A nanobody against a guanylate cyclase domain-containing protein

An arginine, long and positively charged, projects from a helix at the site examined here, with a tryptophan and a tyrosine on a neighboring helix. The target is a guanylate cyclase domain-containing protein from Pseudonocardiaceae, and the binder is a nanobody. Every structure and every effect on binding comes from computation, not measurement.

Target sequence: MRHLPEHRSIIVVDIAEFGRRDDRFQLWLREALAAVVRYAAGSAQMPWDELAVEDRGDSKILVIPPTVSKVDVVDGFVRHLADALRHHNARSSEQARMRMRMAAHAGEVHRDAEGWAGTDLNLACRLVDCAPAYRALHRVPEADLVVVVSAEMHRAVVRHGYGGIDPAHYHPVEVGEKEVRTTAWIRVPGLDHRPLPAEPDGEPDTGAGAGFGAGGRVPAGPPPLTATGPPPQPLPPPGGTVVAGEGNVSIGHIGSVGNDVVGRDKHVWGAR

Starting nanobody: EVQLVESGGGLVQAGGSLRLSCVASGITGGLEYMAWYRQPPGNERDWVATILGSSTNYADSVKGRFTVSRDNAKNTLYLQMNSLEPEDTATYYCWDFYSQIWGQGTLVTVSS

Here is the predicted structure of the unmutated complex.
Amino acid sequence: MRHLPEHRSIIVVDIAEFGRRDDRFQLWLREALAAVVRYAAGSAQMPWDELAVEDRGDSKILVIPPTVSKVDVVDGFVRHLADALRHHNARSSEQARMRMRMAAHAGEVHRDAEGWAGTDLNLACRLVDCAPAYRALHRVPEADLVVVVSAEMHRAVVRHGYGGIDPAHYHPVEVGEKEVRTTAWIRVPGLDHRPLPAEPDGEPDTGAGAGFGAGGRVPAGPPPLTATGPPPQPLPPPGGTVVAGEGNVSIGHIGSVGNDVVGRDKHVWGAR
Amino acid sequence: EVQLVESGGGLVQAGGSLRLSCVASGITGGLEYMAWYRQPPGNERDWVATILGSSTNYADSVKGRFTVSRDNAKNTLYLQMNSLEPEDTATYYCWDFYSQIWGQGTLVTVSS
């Protein structure tokens, strides 16, 4: 059987306060999420066509190919995602501003007919929804991004300080309840010198995000077809212009990191 | 490589209209995420409008007067400017999100 578990890095990203926006800005934010994630992946030299991407509207789950280093996930992708968010937010009205939580984990996942599954995928989803991540964004209004790394990612790369990673920027937090607590590490990129908000005792914050953290492919079901806003408008396939060429062509968007990226499929540290 | 070339600027009377174009080369698949900026004389660049997928977003100062659009077949981004005011006098730039590249700008002067 060739459906045995595979060791993969997992990224989960989620738009903060998505449901509080009206339907038009929810559409805008979904488009923005797709753009900033694709930009960050490309800039970190992750081969977009080899990523398994699950789109849940206000969130994305990325199962990373084994050829991509965990260092690229934690250093490169995080750095470029933070930059992309800053650029997006500088070019958006207040209602269109996007703030995000991100989780990075690595573990065993397996394919089935519906996509990727496994306990480690579920853990990544729970980490992105953890109370400390919500609290960091709530208490630090200027933050665009909060990153939560699992104990596995911390042990494998963060504590070692590989690449541009500074372990001092990551702070331990407890995630989960009583018997199933685990330690994760949290960072607010761009605000690394500011103290993180203290961990309050007894907060009743575990129920709010339980649905998302229950499964690697939750929310269950498709984006609401009955959303009360303008429907998404698909890009028409122009006769001479193919969708594969829109910002994702192998050589068409080799920007300032040109030769170092040689078709974005190459792994390059320090591409700045 | 990506290059962005703005055109359509010029002198216009207050209350008038003007349409700017930004022709992109080296972009494959279209103009998915692009923006217009302007730089008034002696000031910093200010964000004007963004187009992202099928959605648009505008700075408050131009909302209702300016419309951003694109024609993917021509690789061209447009900015339709109506009800122009002297305060709209600026050099207008287009910008592409994925390449992070600016155009060279086109000057719009609105006379009172």

Numbering runs sequentially along each chain, with no antibody scheme. At the start, the binder's CDR2 loop covers target Trp28, its CDR3 loop lies against target Ala35 and Tyr39, and its framework residues Tyr37 and Trp47 meet target Arg91. Each round makes one change to the parent, the best design so far, and is compared with it.

Round 1 tries Y98A in CDR3, and the predicted effect is strongly negative. The parent's tyrosine rests against target Ala35, Arg38 and Tyr39, while the alanine variant cannot be placed with confidence. A methyl group probably covers too little of this surface.

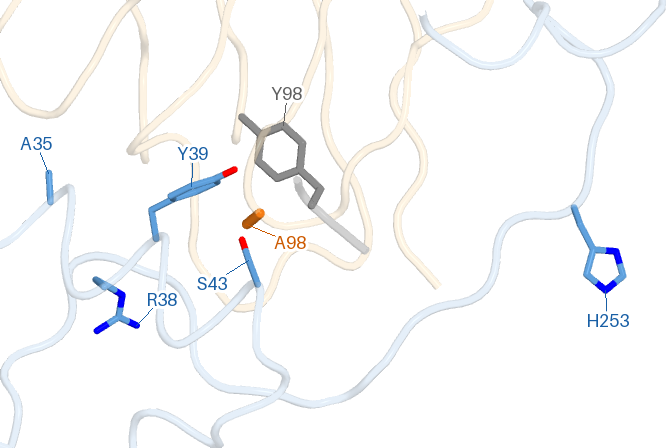
Y98A near target Ala35, Arg38 and Tyr39, with the old side chain gray, the new one orange and target residues blue. Here and below, any dashes link polar atoms that lie close in one sampled model; the description keeps to bonds found in a majority of the models.

In round 2, L52H in CDR2 is computed to be very unfavorable. Leucine sits against target Trp28, Glu31 and Ala32. Histidine yields no reliable pose, but a flat, polar ring may fit poorly where the nonpolar leucine lay.

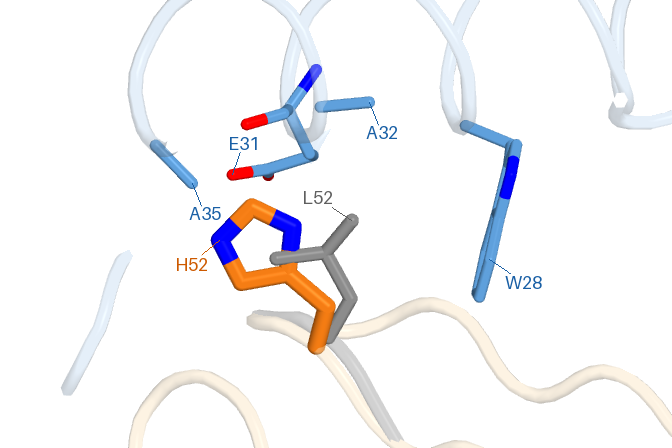
L52H overlaid on the parent's pose, near target Trp28, Glu31 and Ala32.

Round 3 puts L52M at the same position, with a negative predicted effect, milder than that of histidine. The placement is again uncertain. Methionine is also nonpolar, so leucine's compact, branched shape seems to matter along with its chemistry.

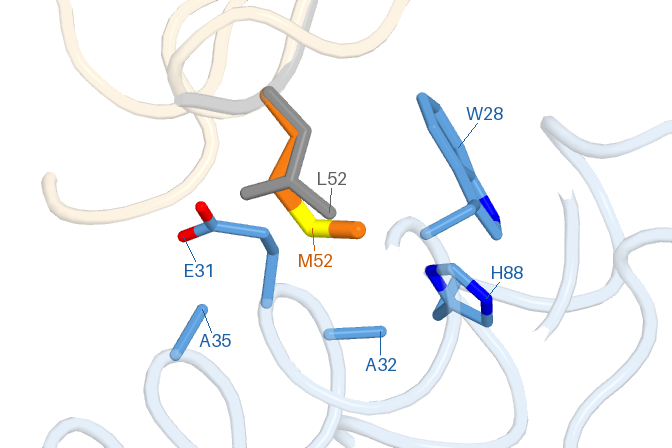
L52M overlaid on the parent's pose, beside target Trp28, Glu31 and Ala32.

Q100Y, the CDR3 change of round 4, is computed to be highly unfavorable. Glutamine leans on target Tyr39, and no dependable pose emerges with tyrosine. The rigid ring may be too bulky here. The starting design is still the parent.

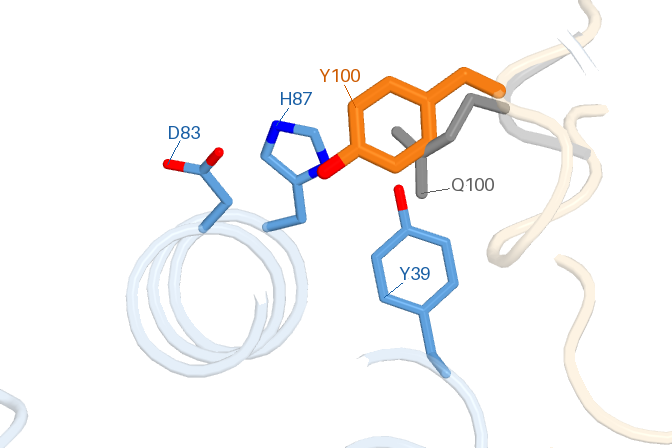
Q100Y overlaid on the parent's pose, near target Tyr39, Asp83 and His87.

For N57D in CDR2, round 5 gives a large positive predicted effect. Aspartate keeps asparagine's contact with target Trp28 and its hydrogen bonds to the side chain and backbone of target Ser93, and now also packs against that serine. As the pose shifts, the backbone of binder Thr56 gains a hydrogen bond to target Arg24. Binder Tyr37 trades its bond to target Arg91 for one to the Ala90 backbone, and binder Gln100 leaves target Tyr39. A carboxylate is a strong acceptor and may suit the nearby Arg24, although no salt bridge appears. This variant becomes the parent.

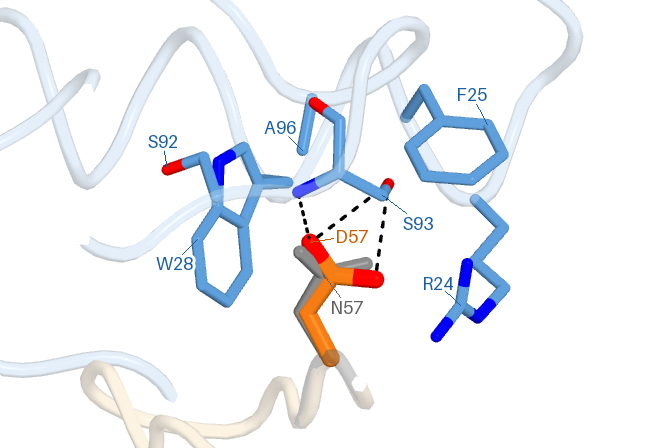
N57D with target Arg24, Trp28 and Ser93.

Round 6 tests Y98L, which is computed to be very unfavorable. In this parent, tyrosine touches target Ala35, Tyr39, Ile254 and Gly255, and hydrogen-bonds to the Gly255 backbone. Leucine retains only Tyr39, and the binder loses contacts with target Ala90 and Arg91 elsewhere. Together with the alanine result, this suggests a need for the ring's breadth.

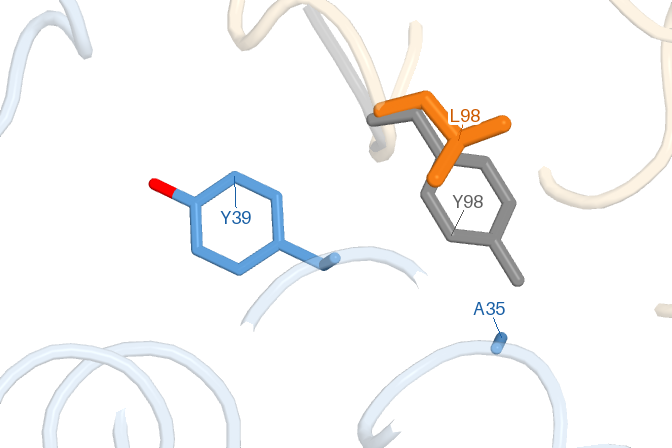
Y98L beside target Ala35 and Tyr39.

The predicted effect of S55L, in round 7, is positive. This CDR2 serine touches only target Trp28, whereas leucine reaches Leu27 as well, and binder Gln100 returns to target Tyr39. Covering two neighboring hydrophobic side chains plausibly accounts for the gain. The new parent carries N57D+S55L.

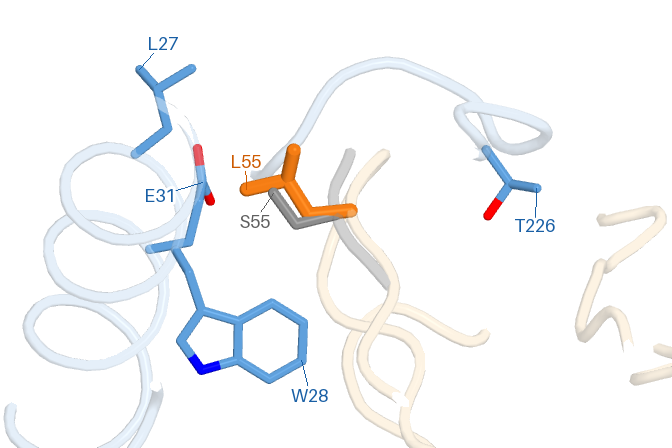
S55L with target Leu27, Trp28 and Glu31.

Round 8 makes G29D in CDR1, and the predicted effect is neutral. Glycine has no consistent target contact, and aspartate only grazes target Arg38, apparently too loosely for the opposite charges to help. The parent stays.

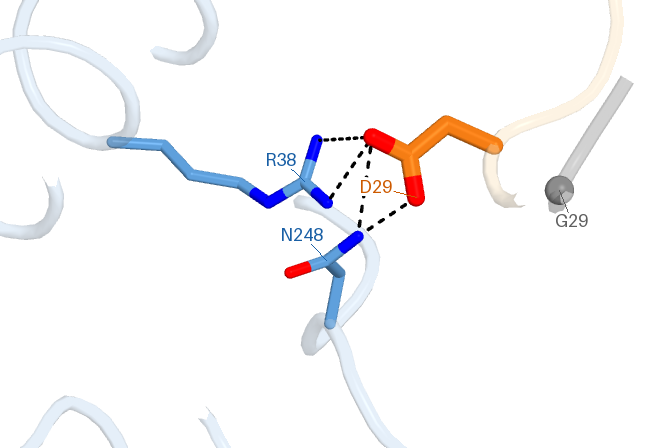
G29D near target Arg38 and Asn248.

In round 9, S54M in CDR2 is computed to make little difference. Neither side chain holds a lasting contact, so the added nonpolar surface seems to have nothing to cover. It is not kept.

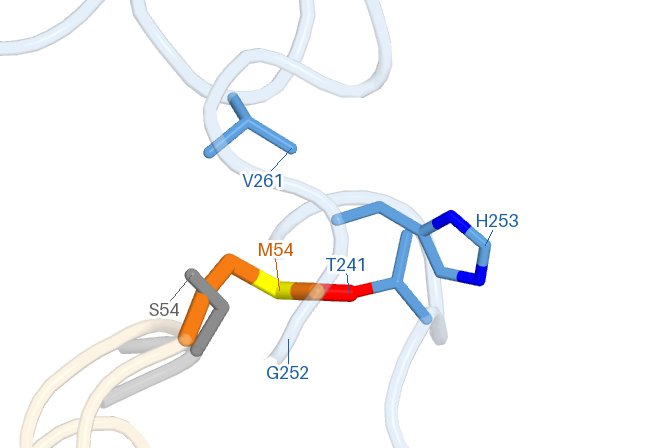
S54M with target Thr241, Gly252, His253 and Val261.

Round 10 brings F97Y in CDR3, computed to be unfavorable. Phenylalanine nestles among target Ala35, Val36, Tyr39 and Ala84. Tyrosine gives up Ala35 and Val36, picks up His87 and His88, and hydrogen-bonds to the Ala84 backbone, while binder Tyr37 switches from target Ala90 back to Arg91. The new bond may not repay the cost of bringing a hydroxyl into a largely nonpolar pocket. Phenylalanine stays.

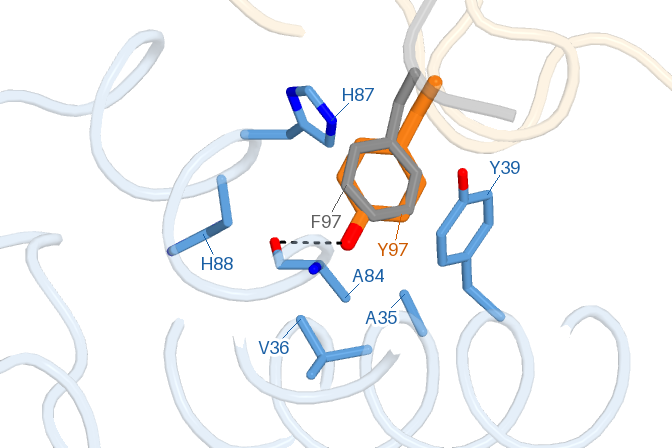
F97Y among target Ala35, Val36, Tyr39, Ala84, His87 and His88.

With S54H in round 11, the predicted effect is negligible. Histidine, like serine and methionine, finds no stable partner on the target, and the parent is unchanged.

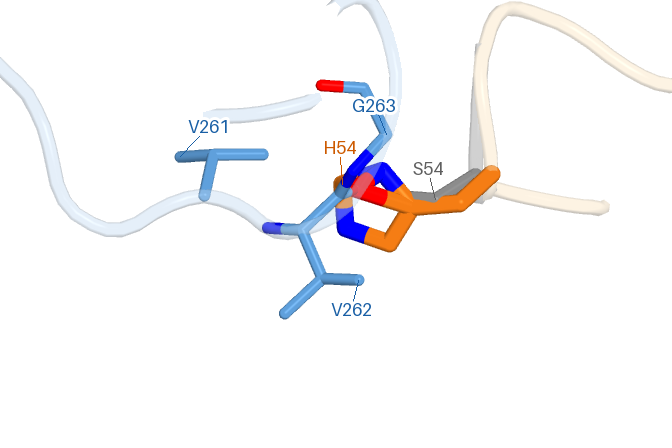
S54H near target Val261, Val262 and Gly263.

T56Y in CDR2, tried in round 12, is also computed to be neutral. Both residues hydrogen-bond to target Arg24 through their own backbone, which likely explains why the side chain matters little. Threonine is retained.

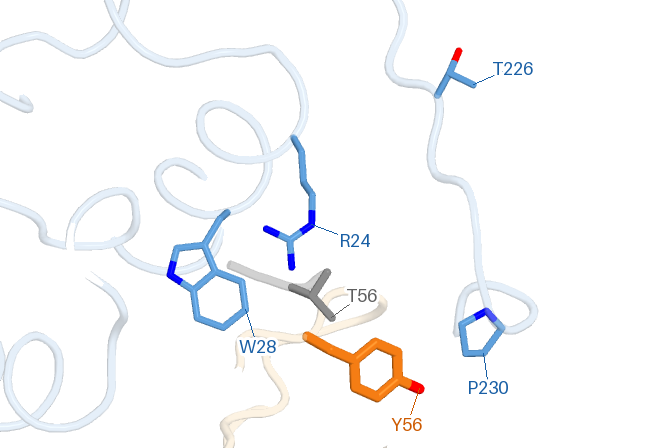
T56Y with target Arg24 and Trp28.

Round 13 tests Y33L in CDR1, and its predicted effect is negative. Tyrosine lies on target Ala35 and hydrogen-bonds to His88. Leucine, shorter and without a hydroxyl, cannot make that bond and only brushes Ala35. The change is dropped.

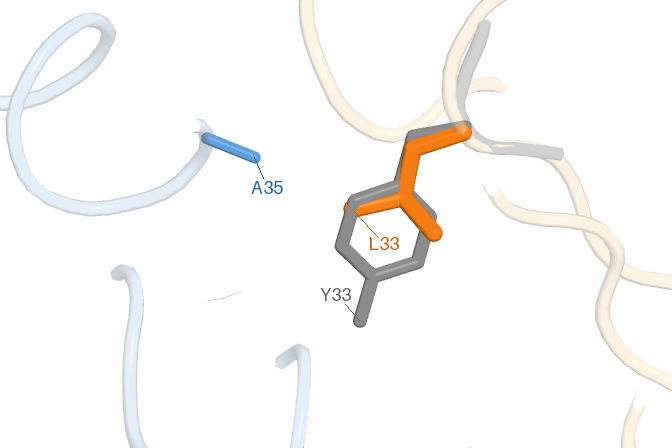
Y33L beside target Ala35.

In round 14, W95E at the base of CDR3 is computed to be favorable. Tryptophan packs against target His87 and Arg91, whereas glutamate hydrogen-bonds to His87 and forms a salt bridge with Arg91. In the shifted pose, binder Tyr33 gains target Arg91, and binder Phe97 gains target His87 and His88 while leaving Ala35. Binder Tyr37 loses its bond to target Ala90, and binder Gln100 loses its packing on target Tyr39. Pairing the arginine's charge appears to be worth more than covering it with a ring. The parent is now N57D+S55L+W95E.

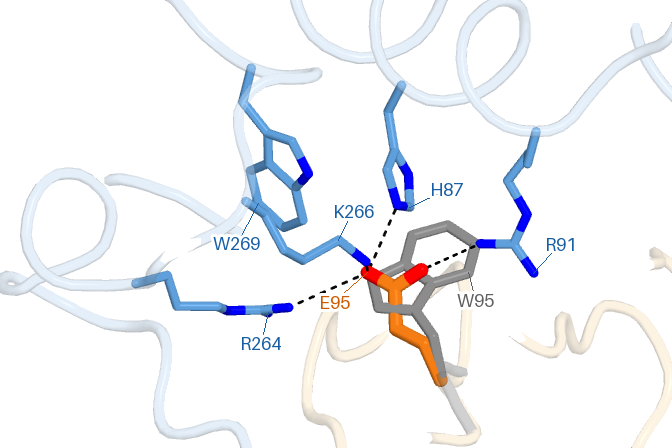
W95E with target His87 and Arg91.

A large negative effect is predicted for Y33Q in round 15. Tyrosine now contacts target Ala35 and Arg91 and still bonds to His88, while glutamine makes only glancing contact with Ala35 and His88. Neither the nonpolar nor the polar substitute replaces tyrosine, perhaps because it supplies both a ring and a far-reaching hydroxyl.

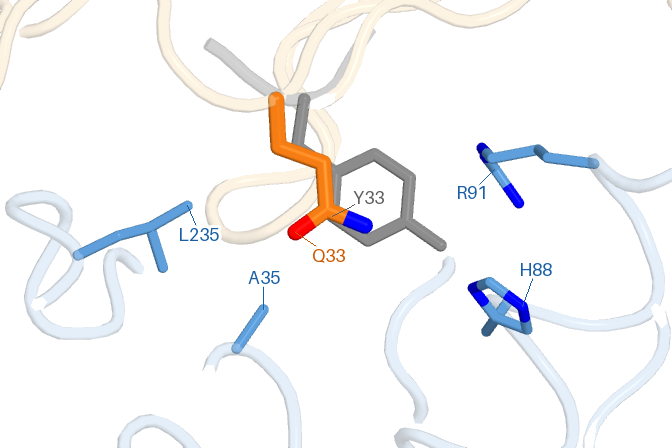
Y33Q near target Ala35, His88 and Arg91.

Round 16 tries F97N, which is computed to be strongly unfavorable. Phenylalanine contacts target Tyr39, Ala84, His87, His88 and Arg91. Asparagine keeps only His87, and the binder adopts a different pose. As the tyrosine variant also hinted, this pocket seems to prefer a wholly nonpolar ring.

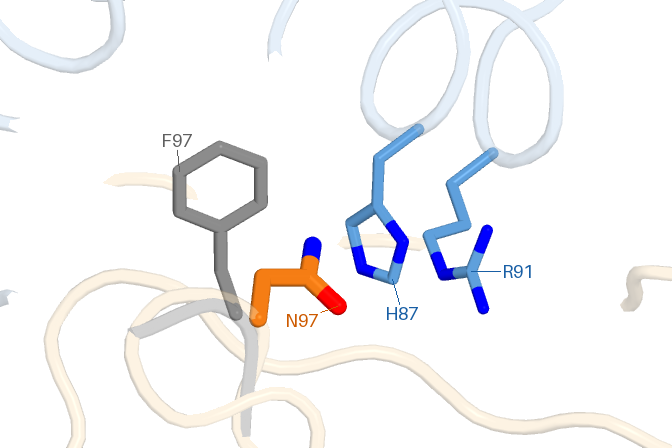
F97N beside target His87 and Arg91.

In round 17, I101V in CDR3 has no appreciable predicted effect. Neither residue engages the target consistently, so removing one carbon probably costs little. Isoleucine stays.

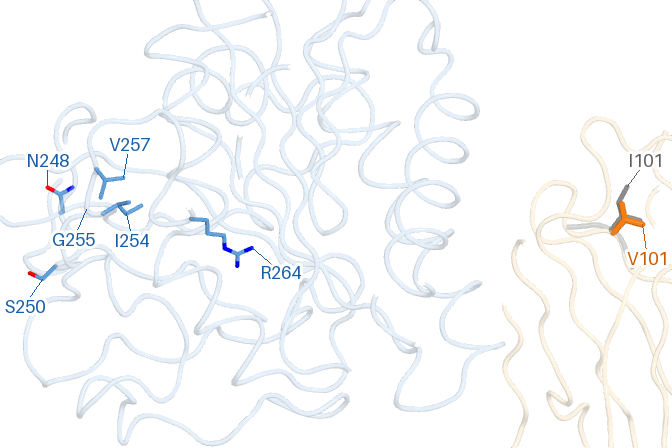
I101V with target Asn248, Ser250, Ile254 and Gly255.

The best design overall is N57D+S55L+W95E. It is computed to be far more favorable than the start, and its interface is modelled with confidence.

Final nanobody: EVQLVESGGGLVQAGGSLRLSCVASGITGGLEYMAWYRQPPGNERDWVATILGSLTDYADSVKGRFTVSRDNAKNTLYLQMNSLEPEDTATYYCEDFYSQIWGQGTLVTVSS

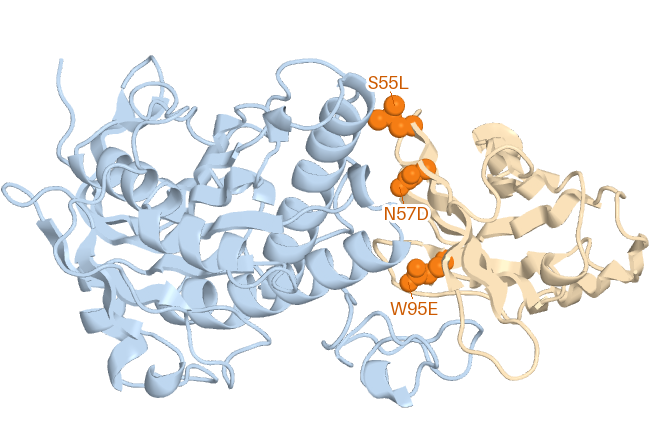
The final complex, with the target pale blue, the binder pale orange and the side chains that differ from the start as orange spheres.

The predictions favor a binder that meets three neighboring patches of this target. Around target Leu27 and Trp28, they favor leucines at binder positions 52 and 55, with aspartate at 57 bonding to target Ser93. At target His87 and Arg91, they favor glutamate at binder 95, while binder Trp47 and Thr50, never varied, hold the Arg91 backbone. Across target Ala35, Tyr39 and His88, they favor aromatic rings: tyrosine at binder 33 and 98, and phenylalanine at 97.

The changes to avoid are smaller, nonaromatic replacements for those three rings, polar groups at binder 97, histidine or methionine at 52, and tyrosine in place of glutamine at 100. The substitutions tried at binder 29, 54, 56 and 101, whose side chains make little or no target contact, leave predicted binding about the same.